Interviewer: This site mixes exposed leucines, prolines and a tyrosine with histidines and acidic side chains. How does a nanobody cover the greasy parts without stranding the polar ones? The target is a putative phage DNA packaging protein from Acinetobacter.

The target sequence is: MSIVDLHEVKRHLHYADDSNDASLKSFIVAANAIIKNYITDNFGSEYPSAIKQAALLLIEYWEQHRKDGGEVSVNGNYLPIPVLSLLNLYRKPTV

The starting nanobody is: QWQLVESGGGLVQAGGSLRLSCTASGFPVSTAINGWYRQTAGNEREWVAFITPLGSLYYADSVKGRFTISRDNAKNTVYLQMNSLKPEDTAVYYCATNSRSRPTEMSWGQGTPVTVSS

Folding the sequences together gives this model.
């Protein structure tokens, strides 16, 4: 179950055509796996707004880097801090 | 050397408005994720809003529809327009910046206190 789908991502980025669909689908799969591995809370079919926004922000971060001609690493070890700020609401600290 | 300076905080009655400003030096605000966090005593800093280089806007649910983040690239300044303020919006507000070249780092301003009286 994907946190966000292609339609949501394209609407968020204001993409009107299919020219970027392959890269966006790859980013959606990667964001889904990374975010689910990072958070400790479980959700059924509905994700909180913060988790959906974190996925959109992460995909936008990767997409902007790709369009700037850079190599995009979808490595979960180097997530931007703004993404972590949203995700940490749903990660139990080690206490 | 990146510096962020907030201004515009103060005391306001519930239902009122304030506009916070964050002027950056050392980097163009248009190249980074810029945002606002807030912190109440005894709690961790809470995310409020982000604006990205592409101009995408992100908001915490608690402020959505009431707060607007924006930027003026010519003045190298990020704004937070806070409308319909509630006592629970009382906090120290921090401007923050995250660059793509250092995604695991965040630069912070000094904080500007906002008090919303009932």
């Amino acid at each position: 179950m994907s946190i966000v789908d292609l339609h949501e991502v394209k609407r968020h980025l204001h993409y009107a055509d299919d020219s970027n669909d392959a890269s966006l689908k790859s980013f959606i799969v990667a964001a889904n796996a990374i975010i689910k591995n990072y958070i400790t809370d479980n959700f059924g079919s509905e994700y909180p707004s913060a988790i959906k926004q974190a996925a959109l922000l992460l995909i936008e971060y990767w997409e902007q880097h790709r369009k700037d001609g850079g190599e995009v690493s979808v490595n979960g070890n180097y997530l931007p801090i703004p993404v972590l700020s949203l995700l940490n609401l749903y990660r139990k600290p080690t206490v | 050397q990146w510096q962020l300076v907030e201004s515009g905080g103060g005391l306001v009655q519930a239902g009122g408005s304030l506009r916070l400003s964050c002027t950056a030096s050392g980097f163009p605000v248009s190249t980074a994720i810029n945002g606002w966090y807030r912190q109440t005593a005894g709690n961790e800093r809470e995310w409020v809003a982000f604006i990205t280089p592409l101009g995408s806007l992100y908001y915490a649910d608690s402020v959505k529809g009431r707060f607007t983040i924006s930027r003026d690239n010519a003045k190298n300044t990020v704004y937070l327009q806070m409308n319909s303020l509630k006592p629970e919006d009382t906090a120290v507000y921090y401007c923050a910046t995250n660059s793509r070249s250092r995604p695991t780092e965040m630069s912070w301003g000094q904080g500007t206190p906002v008090t919303v009286s009932s």

Designer: We can weigh that step by step against the baseline, meaning the best design so far. Every structure and outcome here is a model's prediction, and none is measured. Numbering runs sequentially along each chain, without an antibody scheme. Replacements are always in the binder.

Interviewer: P103 in CDR3 rests on target Y61 and P80, with a backbone hydrogen bond to target I81. What does P103Y do?

Designer: It is predicted to destabilize the complex, so proline stays. Tyrosine keeps those contacts and adds target Y78 and L79, but binder F50 loses target L86. The larger ring may disturb how the rest of the binder sits.

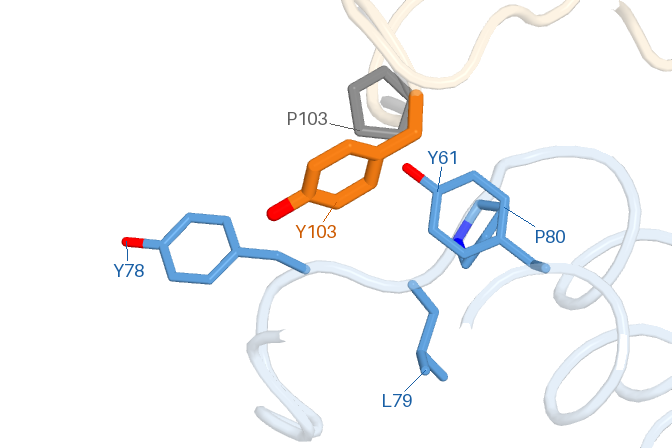
P103Y is shown with the old side chain gray, the new one orange, and target Y61, Y78, L79 and P80 blue. Only one of the repeated predictions is pictured each time, with dashes for its possible hydrogen bonds; the discussion ignores those that don't recur across predictions.

Interviewer: L54 in CDR2 lies against target E60 and Q64. How about L54K?

Designer: This design is more likely to bind, by the model, and becomes the baseline. Lysine leans on target L13 instead. A positive charge may suit this acidic neighborhood, though no salt bridge appears.

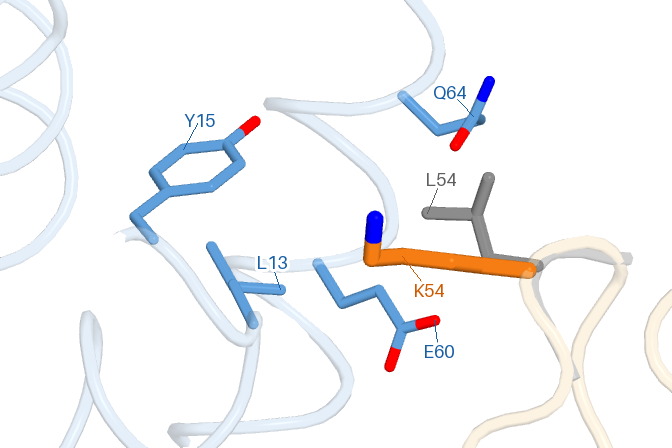
L54K appears beside target L13, Y15, E60 and Q64.

Interviewer: T52 in CDR2 hydrogen-bonds to target E60, and N98 in CDR3 touches target P82. What follows from T52G with N98W?

Designer: The pair is predicted to stabilize the complex, and both carry forward. Tryptophan spreads over target Y61, P80, I81 and P82. Glycine only grazes target L57 and E60, and binder S56 loses a hydrogen bond to the latter, but binder I33 and P53 gain packing. Plausibly glycine lets the loop settle while the indole covers a hydrophobic patch, though I cannot divide the credit.

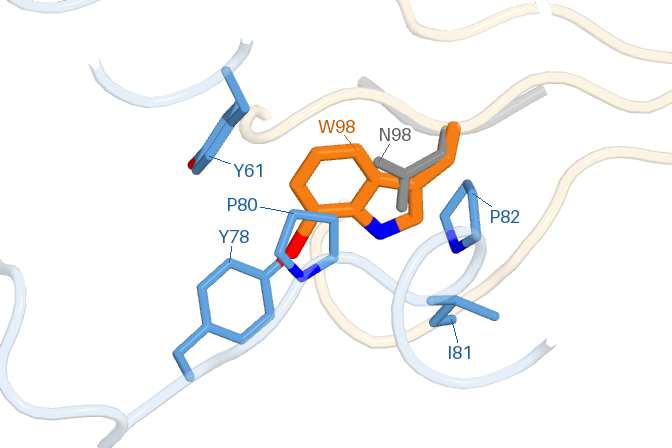
N98W is drawn with target Y61, Y78, P80, I81 and P82.

Interviewer: With G52 near target E60 and W98 on that patch, what about G52H and W98L?

Designer: They are predicted to be very harmful, and the baseline stands. The model finds no reliable arrangement for the complex, so there are no contacts to read. Histidine may crowd the loop while leucine covers too little.

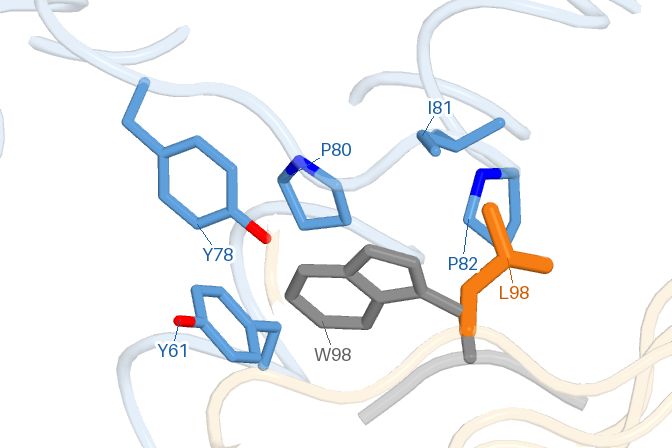
W98L is laid onto the baseline pose near target Y61, P80, I81 and P82.

Interviewer: G52 makes only light contact, and P103 now just brushes target I81. How do G52N and P103L fare?

Designer: The variant is far less likely to bind, by the model, and is dropped. Leucine reaches target Y61, P80 and P82, but asparagine finds no lasting partner. The binder shifts, and its I33 and F50 lose target P82. Added bulk at either position could displace it.

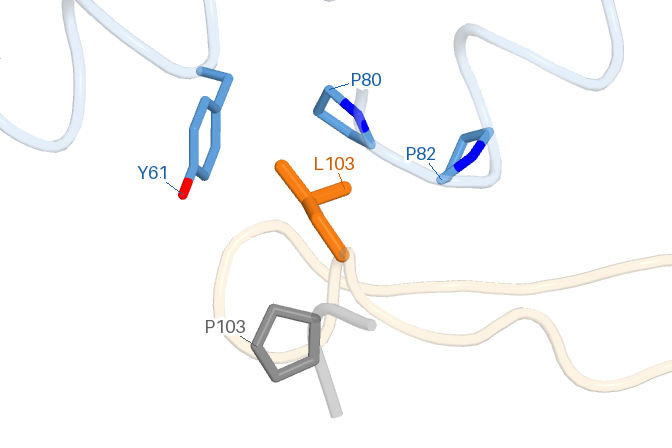
P103L is shown by target Y61, P80 and P82, with the old binder laid onto the new pose.

Interviewer: G52T puts threonine back beside target E60, and W98V replaces the ring on the patch around target P80. What is the result?

Designer: Together they are predicted to destabilize the complex greatly, so neither stays. Binder T52 and S56 regain hydrogen bonds to target E60, but valine touches only target P82. Those bonds apparently cannot make up for the lost packing.

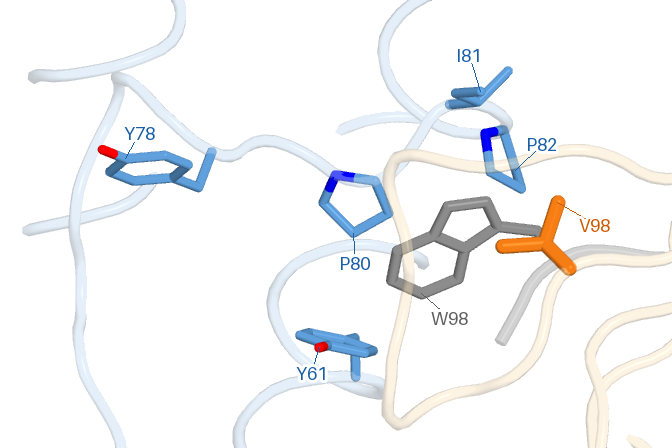
W98V appears with target Y61, Y78, P80, I81 and P82.

Interviewer: The binder's own L57, in CDR2, skims target H12. Does L57Q matter?

Designer: It is predicted to be harmless but brings no gain, so leucine remains. Glutamine skims the same histidine, suggesting that this side chain contributes little.

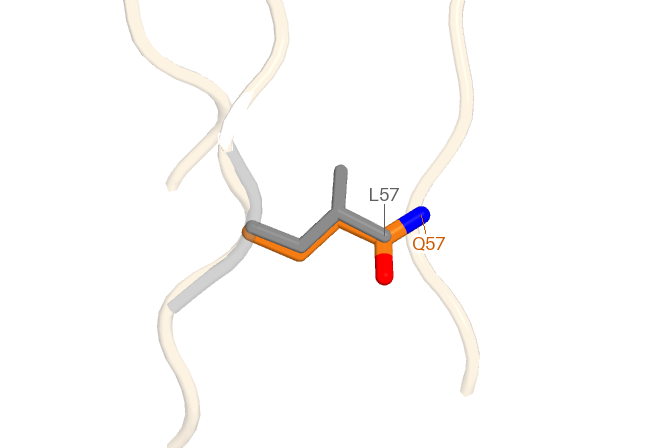
L57Q is shown with no target residue near enough to draw.

Interviewer: Y58 in CDR2 hydrogen-bonds to target H12 and E60 and nestles against target Q53, L56 and L57. What if Y58F comes with P103V, at the proline brushing target I81?

Designer: That combination is predicted to be harmful and is set aside. Phenylalanine keeps target Q53, L56 and L57 but loses the hydrogen bonds, while valine meets target Y78. The missing hydroxyl is a likely cause, though losing proline may also count.

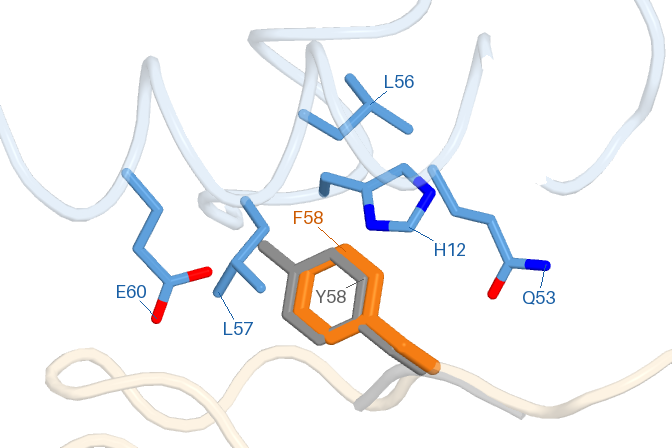
Y58F is drawn among target H12, Q53, L56, L57 and E60.

Interviewer: And G52H with Y58R, changing both the glycine near target E60 and the tyrosine bonded to it?

Designer: By the model, binding is much less likely, and the baseline holds. No dependable pose emerges. Crowding at binder position 52 or a charge against the target's leucines could each be responsible.

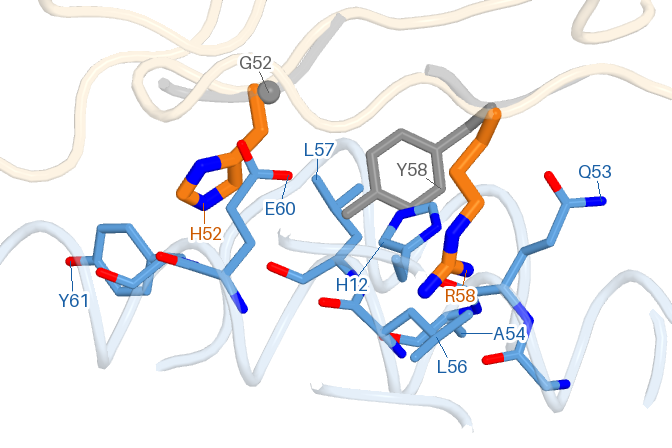
Y58R and G52H are laid onto the baseline pose near target H12, Q53, L56, L57 and E60.

Interviewer: What does Y58I do alone, given tyrosine's mix of packing and hydrogen bonds?

Designer: It is predicted to destabilize the complex severely, so tyrosine stays. Isoleucine touches target Q53, L57 and L86 but makes none of those bonds. Binder S56, Y59 and D61 also lose hydrogen bonds. Hydrophobicity alone seems insufficient here, and tyrosine may help position its neighbors.

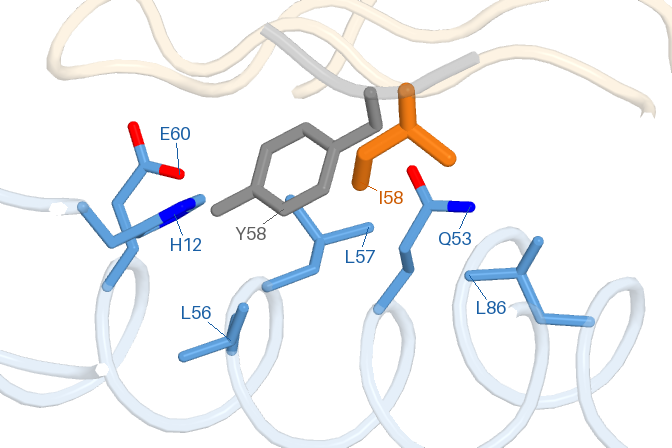
Y58I appears among target H12, Q53, L56, L57, E60 and L86.

Interviewer: R100 in CDR3 lies against target Y61 and H65. Suppose R100V accompanies Y58K, at that same tyrosine?

Designer: The step is predicted to be very harmful and is discarded. The model cannot place the binder with confidence. Lysine lacks both ring and hydroxyl, which fits the earlier losses there, but valine's share is unknown.

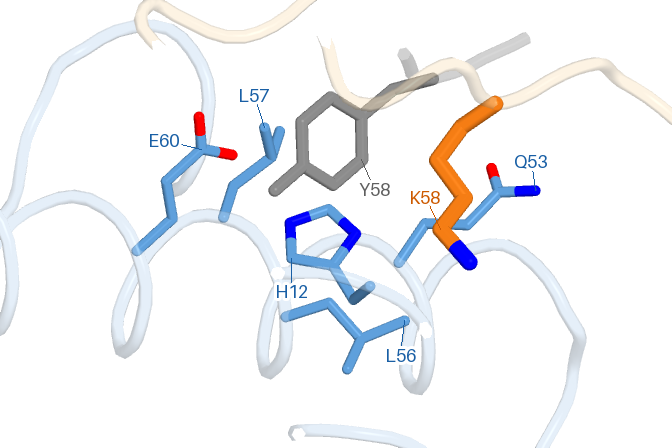
Y58K is shown with target H12, Q53, L56, L57 and E60.

Interviewer: T31 in CDR1 has no stable contact, while S56 in CDR2 touches target H12 and bonds through its backbone to target E60. What about T31R and S56R?

Designer: They are predicted to be helpful, and both enter the baseline. Binder R31 forms a salt bridge with target D68. Binder R56 keeps the backbone bond, stretches along target H12, L13, H14 and E60, and hydrogen-bonds to that H14. Both long side chains seem to reach partners the short ones miss, and either could supply the gain.

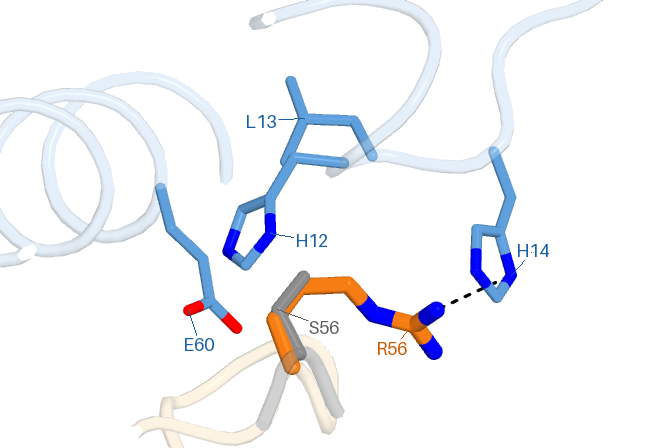
S56R is drawn beside target H12, L13, H14 and E60.

Interviewer: I33 in CDR1 sits on target L57 and P82, and Y58 still bonds to target H12 and E60. How does I33V with Y58R turn out?

Designer: It is far less likely to bind, by the model, and is not kept. There is no trustworthy pose to inspect. I suspect the loss of tyrosine again, although the shorter valine may loosen packing too.

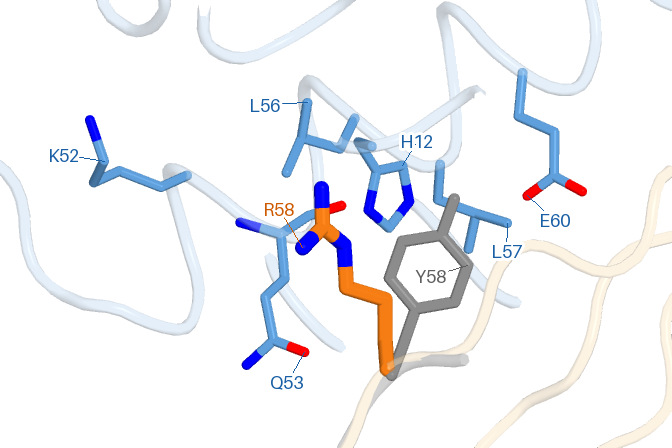
Y58R is laid onto the baseline pose by target H12, Q53, L56, L57 and E60.

Interviewer: R31 pairs with target D68, and R56 bonds to target H14. What happens with R31S and R56Y?

Designer: This is predicted to destabilize the complex, so both arginines remain. Serine loses the salt bridge. Tyrosine still covers target H12, L13 and E60 and bonds to the L13 backbone, but gives up target H14. Either loss, or the reduced positive charge, might explain it.

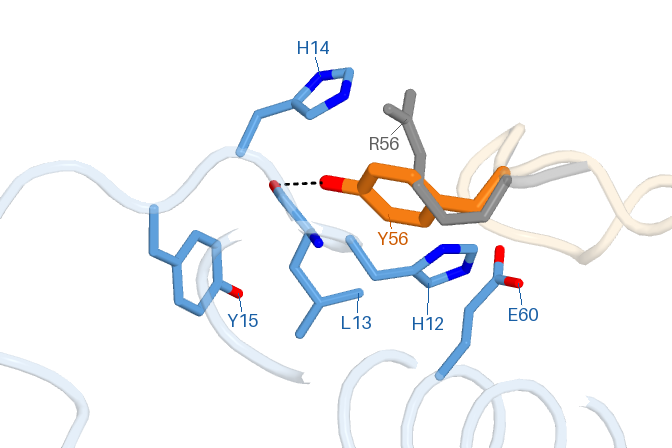
R56Y appears with target H12, L13, H14, Y15 and E60.

Interviewer: K54 now lies along target E60, E63 and Q64, with a backbone bond to that E60. What does reverting it through K54L do?

Designer: The design is about as likely to bind, by the model, and lysine stays. Leucine makes the same contacts. Lysine's earlier advantage may depend on its surroundings, which now include binder G52 and R56.

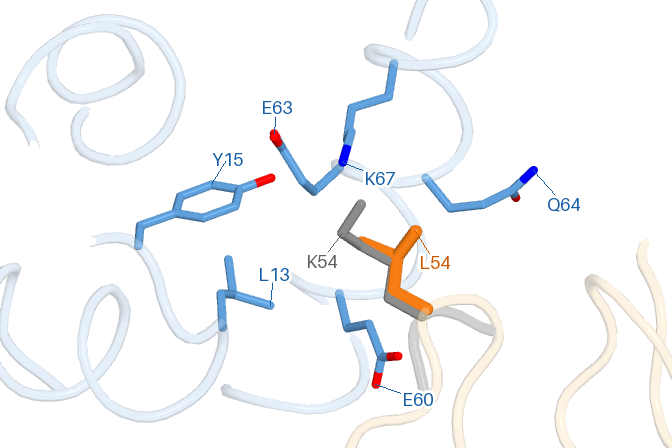
K54L is shown near target L13, Y15, E60, E63, Q64 and K67.

Interviewer: And K54L, on that same surface, together with R100Y, where arginine hydrogen-bonds to target Y61 and H65?

Designer: The pair is predicted to be harmless, without improving on the baseline, which stays. Leucine again preserves the contacts, and tyrosine rests on target H65 without either hydrogen bond. Those bonds appear dispensable in this setting.

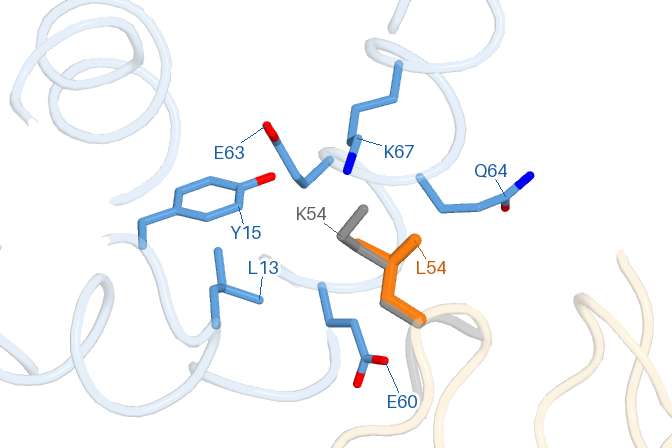
K54L is drawn with target residues including E60, E63 and Q64.

Interviewer: E105 in CDR3 hardly reaches target I81. What about E105I with R100H, again replacing the arginine bonded to target Y61 and H65?

Designer: They are predicted to be strongly harmful, and neither is adopted. Histidine touches target Y61 and H65 without hydrogen bonds, and isoleucine has no consistent contact. Elsewhere some packing is gained, but binder R56 loses target L13, H14 and its backbone bond to target E60. The local contacts do not explain so large an effect.

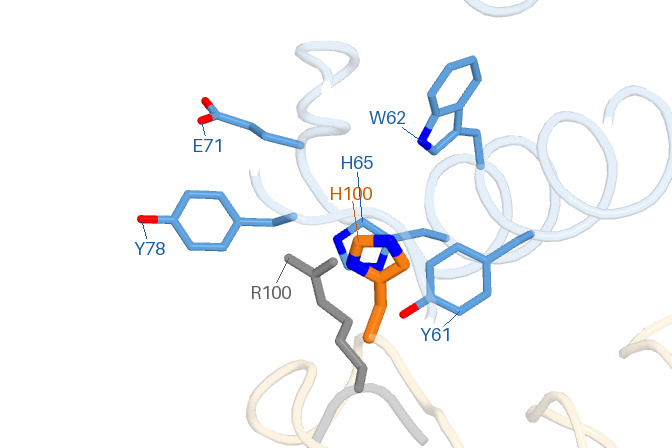
R100H appears among target Y61, W62, H65, E71 and Y78.

Interviewer: With R31 on target D68 and W98 across target Y61, P80, I81 and P82, what do R31S and W98R give?

Designer: The model makes binding far less likely, so the baseline is unchanged. It offers no convincing pose. A charge on the hydrophobic patch is probably costly, and removing the salt bridge may add to that.

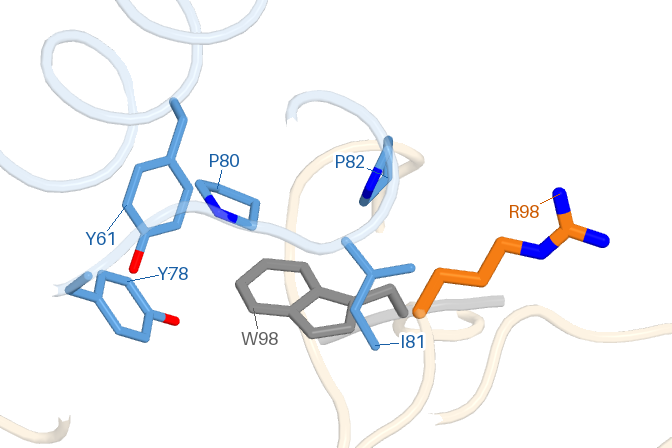
W98R is shown with target Y61, Y78, P80, I81 and P82.

Interviewer: R56 runs along target H12, L13, H14 and E60. How does R56K compare?

Designer: It is predicted to leave the complex about as stable, and arginine is retained. Lysine loses target H14 but keeps the rest, including the backbone bond. A long, positive side chain may matter more than that histidine contact.

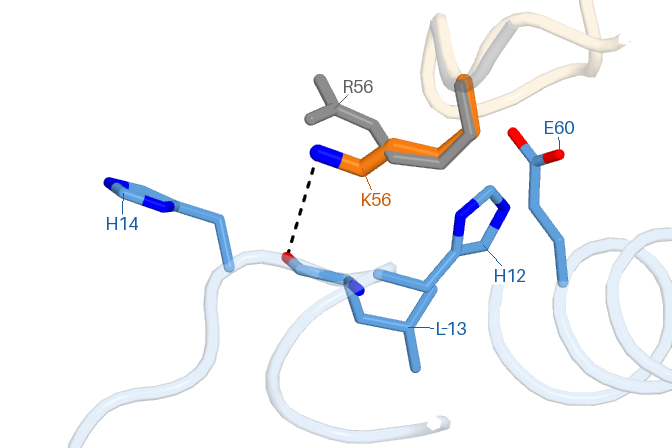
R56K is drawn beside target H12, L13, H14 and E60.

Interviewer: Which design comes out best overall?

Designer: The one carrying T31R, T52G, L54K, S56R and N98W. By the model, it is far more likely to bind than the starting nanobody, and its interface is confidently predicted.

Its sequence is: QWQLVESGGGLVQAGGSLRLSCTASGFPVSRAINGWYRQTAGNEREWVAFIGPKGRLYYADSVKGRFTISRDNAKNTVYLQMNSLKPEDTAVYYCATWSRSRPTEMSWGQGTPVTVSS

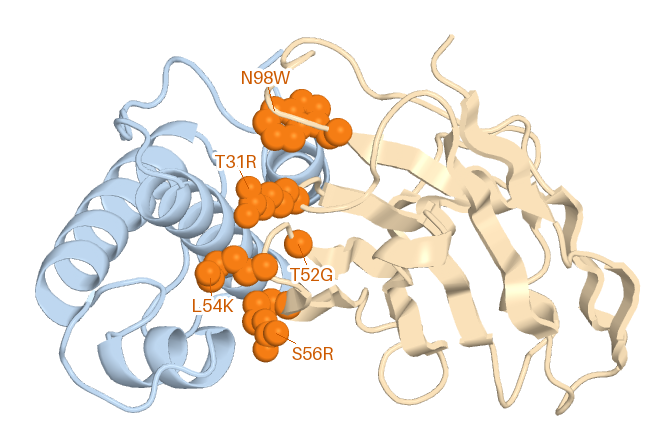
The final complex shows the target in pale blue and the binder in pale orange, with side chains that differ from the start as orange spheres.

Interviewer: So what does this target want from a binder?

Designer: The predictions favor two aromatic anchors. Binder Y58 combines packing against target L56 and L57 with hydrogen bonds to target H12 and E60. Binder W98 covers the patch around target P80 and P82, accompanied by glycine at binder 52, though neither is ever changed alone. Binder I33, W47, F50 and M106 supply the surrounding hydrophobic contact.

At the rim, they favor arginine at binder 31, facing target D68, together with arginine or lysine at binder 56. Binder 54 accepts lysine or leucine, 57 accepts glutamine, and 100 can take tyrosine. They disfavor designs that replace binder Y58 or P103, or that enlarge G52 or put a smaller or charged residue in place of W98, although most of that evidence comes from paired replacements.